A phenylalanine sits among leucines on a helix of the J domain of uncharacterized protein C63.03 from Schizosaccharomyces pombe, forming a hydrophobic patch bordered by arginines and a polar loop. This site is the target of a nanobody. Every structure and effect described here comes from prediction, and none from a binding experiment.

Target sequence: ELYLALGLPKDATSDQIKESYYRLSRLFHPDRHTADQKAAAEEKFQIIQHAYEVLSDPSKKEIYDNFG

Starting nanobody: QVQLVESGGGSVQAGGSLRLSCAASGNTSSIESMGWFRQAPGKEREGVAALIVIVGWTYYADSVKGRFTVSLDNAKNTVYLQMNSLKPEDTALYYCAADEGDNIGEFIQGLTGDYWGQGTQVTVSA

A model of the two together, with the target as the first chain:
Amino acid sequence: ELYLALGLPKDATSDQIKESYYRLSRLFHPDRHTADQKAAAEEKFQIIQHAYEVLSDPSKKEIYDNFG
Amino acid sequence: QVQLVESGGGSVQAGGSLRLSCAASGNTSSIESMGWFRQAPGKEREGVAALIVIVGWTYYADSVKGRFTVSLDNAKNTVYLQMNSLKPEDTALYYCAADEGDNIGEFIQGLTGDYWGQGTQVTVSA
């Protein structure tokens, strides 16, 4: 689920997680969307940010990978 | 360095369906967004549907929401447009486009777009 939010397989490396996060953060920044889609883009942006917060922290990532 | 080839256009009666395909070839790894545009005679080209390739996030013009679906087959580098409940006002030349930029809003508005197909005609009879 969090890996899908970053467009990654479950065996992604920490470098791949970081690279995907930066790429997706630019793509879903609200200013890169039309006015009628800014709110949806902001929601997606928050999902991406949460996925990175968990997957970039070794302790949180271990908990997630084992328990979801 | 990217070629886009559309197919699937044709003539149908109102209420019918068509599925357009756009096969991408060449150096496709830098493409961030792909989408469909259309231009009716005497009108400006307008964005119809687009997606961000890496995660499949989609955009639809209000006039096609609920009727058209854009999708991507990554294995074949092919984007599709499923067009259901077609109306005469959907008659247009449909173009596939791809963009290396990171601003899908500008892309769907036609302000960016790095590669374009030759277009495929869709004609919807009343």

Residues are numbered sequentially along each chain, not by an antibody convention. The phenylalanine is target F28, covered at the start by I52, V55 and W57 of the binder's CDR2. CDR1 reaches target R23, while CDR3 lies along the target loop from R32 to T34.

## Candidate 1: positions 55, 57 and 104

V55->L/W57->I/I104->R is predicted to weaken binding relative to the starting design. Binder V55 and W57 originally share target F28, and I104 rests against target H33. The mutant has no reliable placement, so its contacts are unknown. Losing an aromatic ring or bringing a positive charge near target R32 could each contribute.

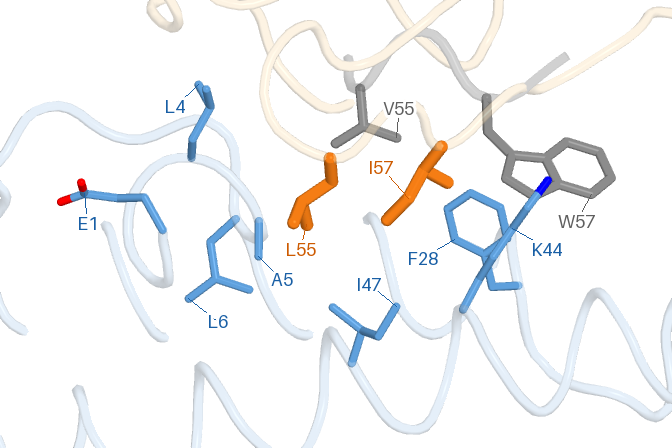
W57->I and V55->L near target L4, A5, F28 and K44, with old side chains in gray, new ones in orange and target residues in blue. Dashes in these pictures mark polar contacts in a single prediction; the text counts only contacts that most of the models share.

## Candidate 2: a charge reversal

E106->R, in CDR3, leaves predicted binding about the same and is not kept. Neither side chain makes a lasting contact with the target, which may be why either charge is tolerated.

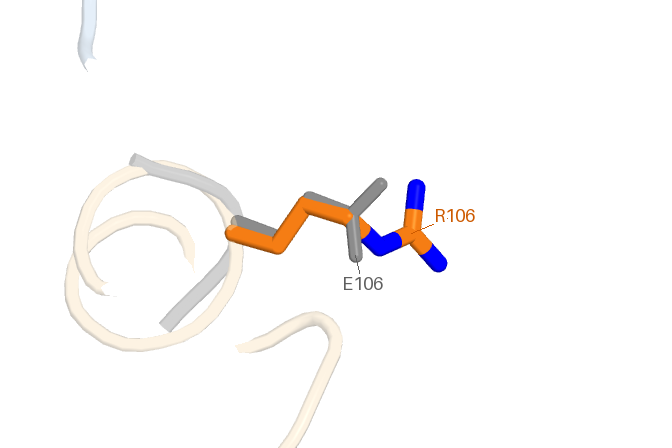
E106->R, with no target residue close enough to draw.

## Candidate 3: conservative changes in CDR2

The calculation disfavors I52->L/V55->T/Y59->F. Beforehand, binder I52 and V55 cover the patch of target L24, L27 and F28, and Y59 meets target Q37; afterward, the pose is uncertain. A threonine hydroxyl may suit that greasy surface poorly, although the mutations cannot be judged separately.

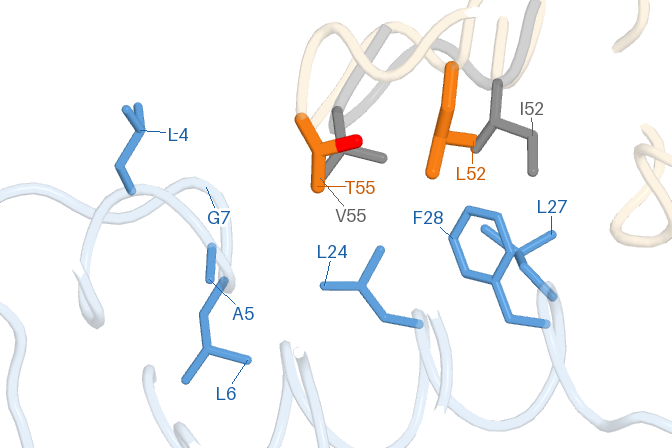
V55->T and I52->L beside target L24, L27 and F28.

## Candidate 4: smaller side chains

Weaker binding is predicted for W57->N/Q109->A. Binder W57 spans target F28, H33 and K44, while Q109 in CDR3 leans on target T34. Both replacements offer less packing surface, a plausible reason why no dependable complex emerges.

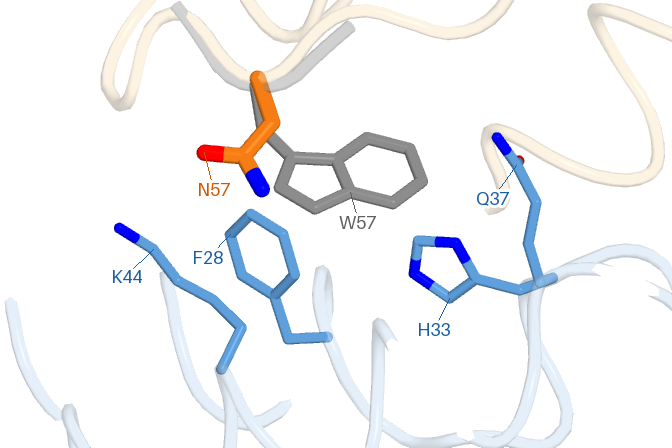
W57->N laid onto the earlier pose, with target F28, H33, Q37 and K44.

## Candidate 5: an amide at position 54

I54->Q makes little difference to the calculation, and the starting design stays. The CDR2 isoleucine lies against target R23. Glutamine hydrogen-bonds to target S20, R23 and the backbone of L6, and touches L24. The new bonds may only repay the cost of stripping water from the amide.

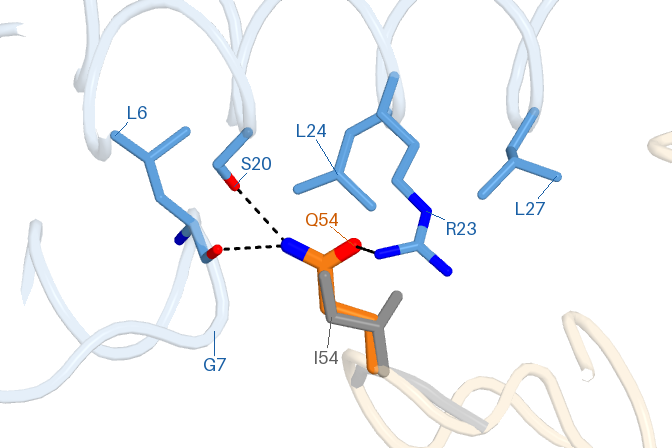
I54->Q among target L6, S20, R23 and L24.

## Candidate 6: positions 32, 103 and 108

E32->Q/N103->W/I108->H is disfavored by the calculation. Binder E32, in CDR1, forms a salt bridge with target R23 that neutral glutamine cannot reproduce. In CDR3, N103 lies against target R32 and I108 grazes T34. Lost charge pairing or added bulk could be responsible, but the mutant's pose is too uncertain to tell.

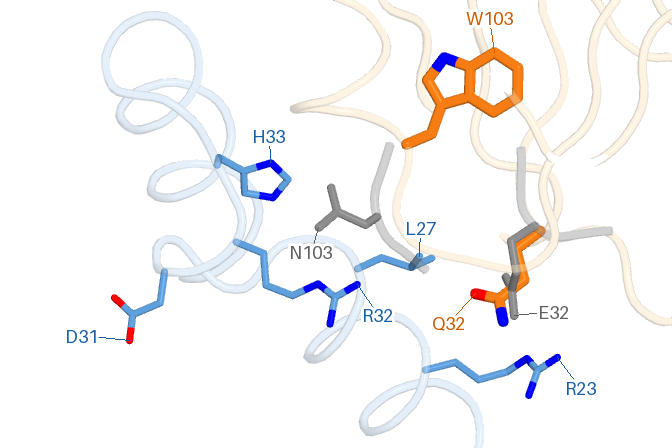
E32->Q and N103->W with target R23, L27, D31 and R32.

## Candidate 7: from amide to acid

On its own, N103->D is predicted to weaken binding. An acid might seem a natural partner for target R32, which the asparagine touches, yet the mutant finds no settled position. Target D31 is adjacent, so repulsion between carboxylates is one possible cause, and loss of the amide's hydrogen-bond donor is another.

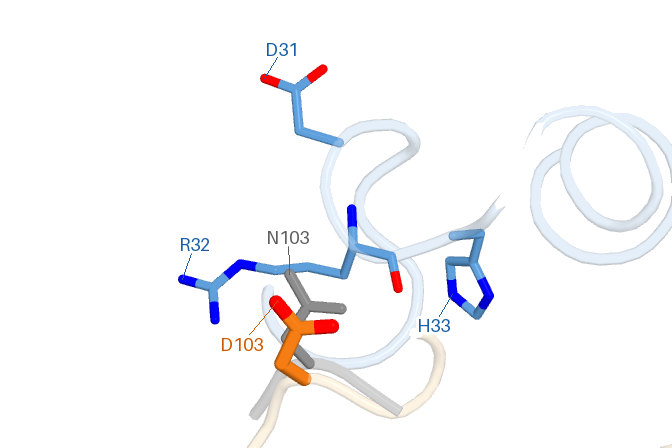
N103->D beside target D31, R32 and H33.

## Candidate 8: glycine at position 108

The calculation disfavors I108->G. Binder I108 only brushes target T34, so lost contact hardly explains why the complex becomes uncertain. Glycine may instead make CDR3 too flexible.

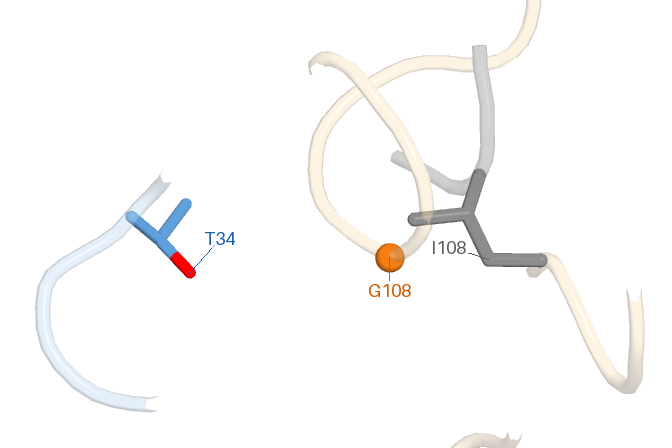
I108->G near target T34.

## Candidate 9: the arginines' partners

E32->S/D102->E/N103->Q is expected to weaken binding. Binder E32 pairs with target R23, D102 pairs with target R26 and R32, and N103 also touches R32. The mutations remove one acid and lengthen the other residues, perhaps spoiling this arrangement, though no trustworthy pose shows how.

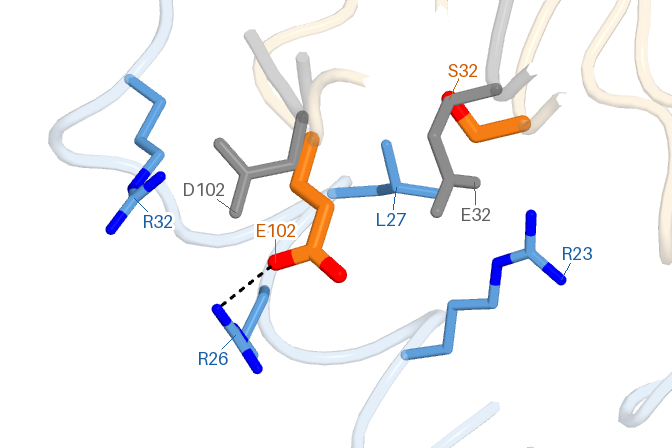
D102->E and E32->S with target R23, R26, L27 and R32.

## Candidate 10: an amide at position 59

Y59->Q is strongly favored by the calculation and becomes the best design so far. Tyrosine and glutamine both rest against target Q37, so the contacts at this CDR2 position do not explain the gain. In the new model, nearby binder W57 also reaches target Q37, A40 and A41, which suggests that the loop may sit differently.

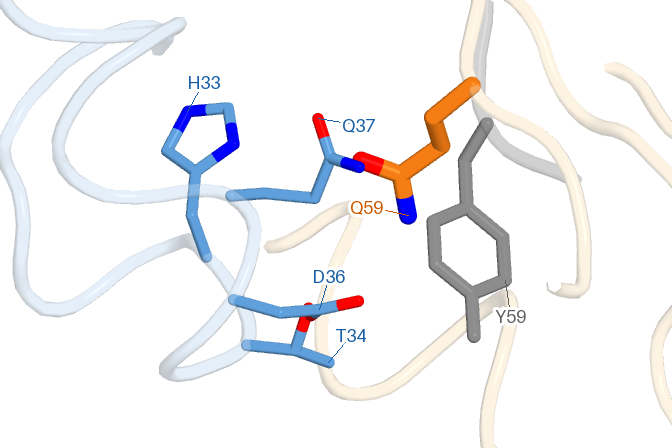
Y59->Q beside target H33, T34, D36 and Q37.

## Candidate 11: a mutation in each CDR

I31->F/I52->T/G105->K is predicted to weaken binding greatly compared with the Q59 design. Binder I31 only skims target R23, but I52 covers target L27 and F28, and G105 bonds backbone to backbone with target R32. The mutant cannot be placed reliably. Polarity on the hydrophobic patch and a lysine close to an arginine are both plausible liabilities.

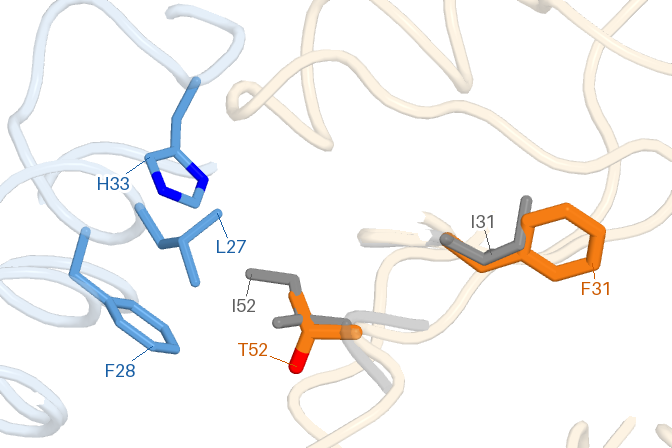
I52->T and I31->F laid onto the earlier pose, with target L27, F28 and H33.

## Candidate 12: hydrophobic exchanges in CDR2

I54->L/W57->F is predicted to strengthen binding, and both mutations are carried forward. Where isoleucine meets only target R23, leucine also reaches G7 and L24. Phenylalanine keeps the tryptophan's contacts with target F28, H33, A40, A41 and K44, giving up Q37. The pair probably fits the nonpolar surface more closely, but neither mutation can take the credit alone.

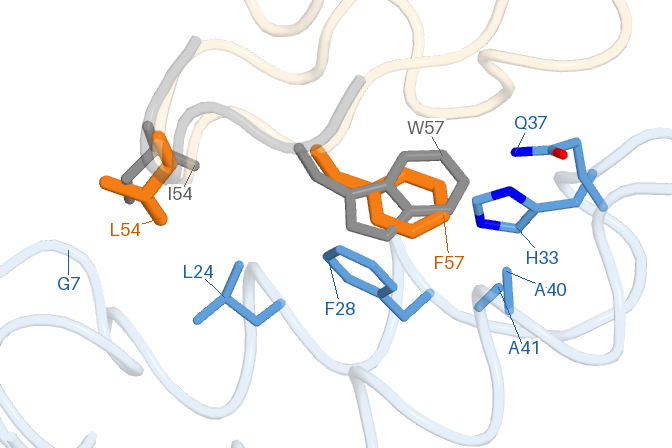
W57->F and I54->L with target G7, L24, F28, H33, A40 and A41.

## Candidate 13: serine at position 56

With G56->S, predicted binding is essentially unchanged, and the mutation is not retained. Although this CDR2 position lies between residues that cover target F28, neither glycine nor serine engages the target steadily in this comparison.

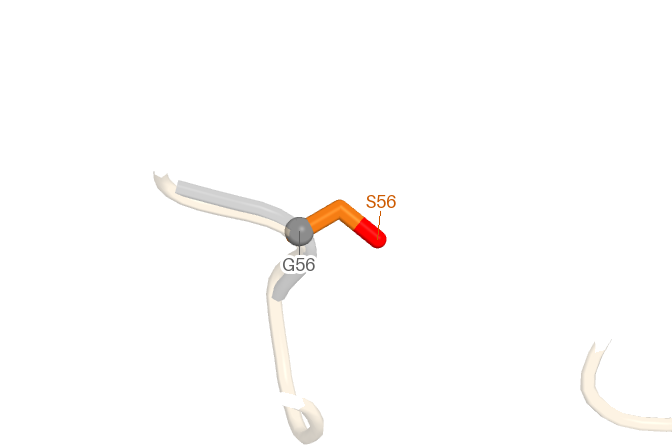
G56->S, with no target residue near enough to show.

## Candidate 14: positions 57 and 104

The calculation strongly disfavors F57->L/I104->F. Binder F57 lies against the rings of target F28 and H33, while I104 touches H33 and bonds to the backbone of target R32. No convincing pose survives. The result fits a need for an aromatic ring at binder position 57, though crowding at 104 could also account for it.

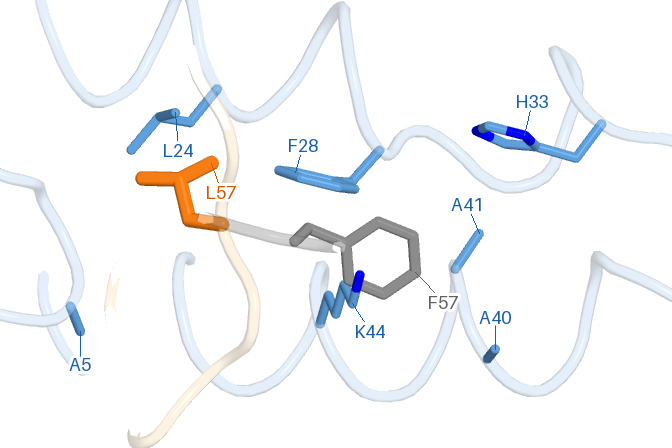
F57->L among target F28, H33, A40, A41 and K44.

## Candidate 15: positions 30, 56 and 59

S30->R/G56->S/Q59->Y is neither favored nor disfavored by the calculation, so candidate 12 remains the best design so far. Binder position 30, in CDR1, has no steady partner before or after. S56 gains a backbone hydrogen bond to target K44. Y59 keeps the contact with target Q37, adding packing and hydrogen bonds with target H33 and T34. A richer set of contacts thus need not improve the prediction.

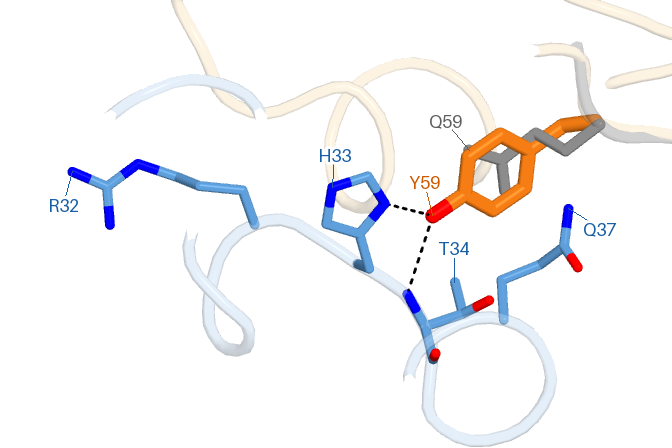
Q59->Y beside target R32, H33, T34 and Q37.

## Candidate 16: serine at position 101

Much weaker binding is predicted for G101->S. This CDR3 glycine has no stable contact with the target, yet replacing it leaves the complex ill defined. Glycine permits backbone angles that other residues resist, and it may shape the turn that presents binder D102 to target R32.

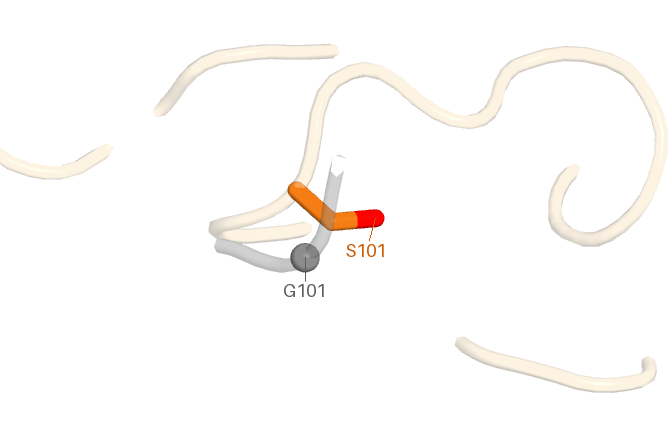
G101->S laid onto the earlier pose, with no target residue in drawing range.

## Candidate 17: positions 56, 59 and 108

G56->S/Q59->Y/I108->F is favored by the calculation and becomes the best design so far. Binder S56 again adds a backbone hydrogen bond to target K44. Y59 touches target Q37 as glutamine does, but also hydrogen-bonds to target H33 and the backbone of T34. F108 has no steady contact, whereas isoleucine grazes T34.

This design differs from candidate 15 only in carrying F108 and lacking R30. The contacts do not explain its advantage, though an effect of F108 on the shape of CDR3 is conceivable.

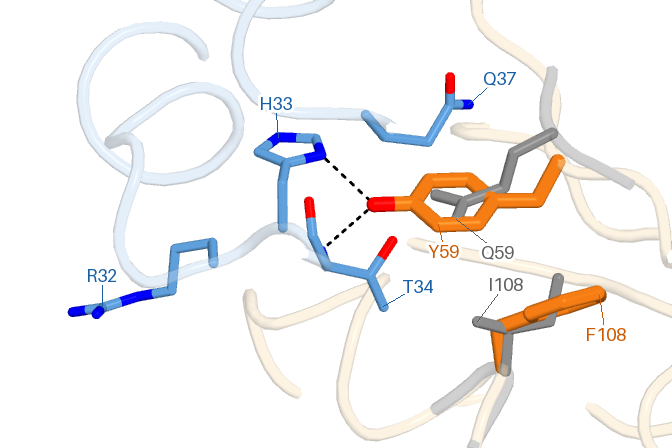
Q59->Y and I108->F with target R32, H33, T34 and Q37.

## Candidate 18: positions 54, 56 and 57

L54->A/S56->G/F57->W is predicted to weaken binding sharply. Alanine gives up the leucine's packing on target G7 and L24 and scarcely reaches R23. Glycine loses the bond to target K44, and tryptophan keeps target F28 but loses H33.

Elsewhere, binder V55 parts from target K44, and hydrogen bonds vanish between binder T58 and target Q37 and between binder N103 and the backbone of target D31. Binder Y59 gains packing on target H33, and D102 a salt bridge with target R26, apparently without compensating. The spread of changes suggests that the whole interface shifts.

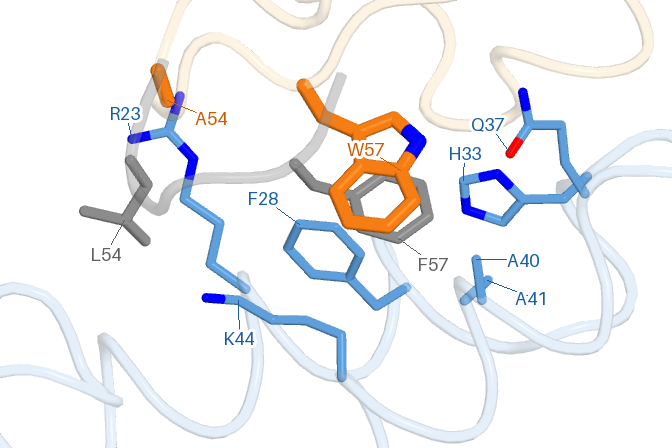
F57->W and L54->A with target R23, F28, H33, A40, A41 and K44.

## Candidate 19: positions 57, 59 and 102

F57->P/Y59->H/D102->E is heavily disfavored by the calculation. The mutations replace the ring over target F28, the tyrosine bonded to target H33 and T34, and the aspartate paired with target R32. Proline could also distort CDR2, but with no credible pose the cause remains open.

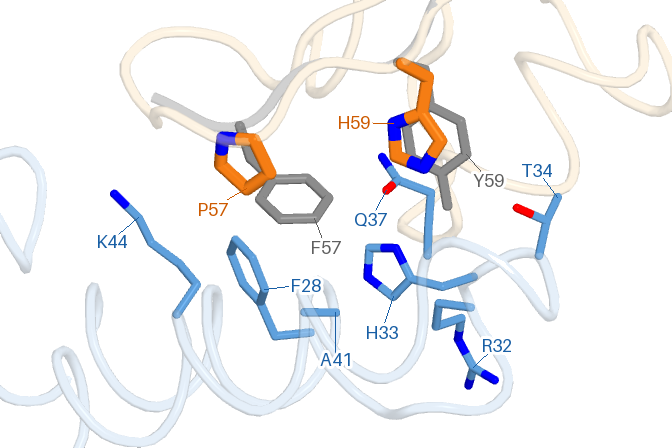
F57->P and Y59->H laid onto the earlier pose, with target F28, H33, T34, Q37 and K44.

## The resulting design

Candidate 17 is the best overall, with a confidently modelled interface and much stronger predicted binding than the starting nanobody. Its net mutations are I54->L/G56->S/W57->F/I108->F, position 59 having returned to tyrosine.

Final sequence: QVQLVESGGGSVQAGGSLRLSCAASGNTSSIESMGWFRQAPGKEREGVAALIVLVSFTYYADSVKGRFTVSLDNAKNTVYLQMNSLKPEDTALYYCAADEGDNIGEFFQGLTGDYWGQGTQVTVSA

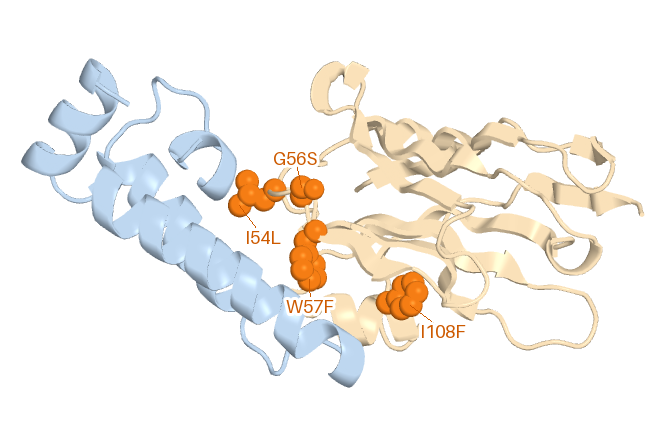
The final complex, with the target in pale blue, the binder in pale orange and side chains that differ from the start as orange spheres.

## What this target wants

The predictions favor a hydrophobic CDR2 over target L24, L27 and F28, with aliphatic side chains at binder positions 52 and 55 and an aromatic ring at 57. L54 with F57 is the preferred pairing, although glutamine is tolerated at 54 in the starting design. At the polar edge near target Q37, binder position 59 can be glutamine or tyrosine, depending on the rest of the design.

Around this core, the favored designs pair binder E32 with target R23 and binder D102 with target R32. They keep a neutral asparagine at 103 beside target D31, and the backbones of binder I104 and G105 bond to that of target R32.

The calculation argues against aspartate at binder position 103, serine at 101 and glycine at 108, even though the last two positions have little or no contact with the target. It also disfavors combinations that remove the aromatic ring at 57, put threonine at 52 or 55, neutralize E32, lengthen D102, or enlarge 104 or 105, although none of those mutations is tested alone.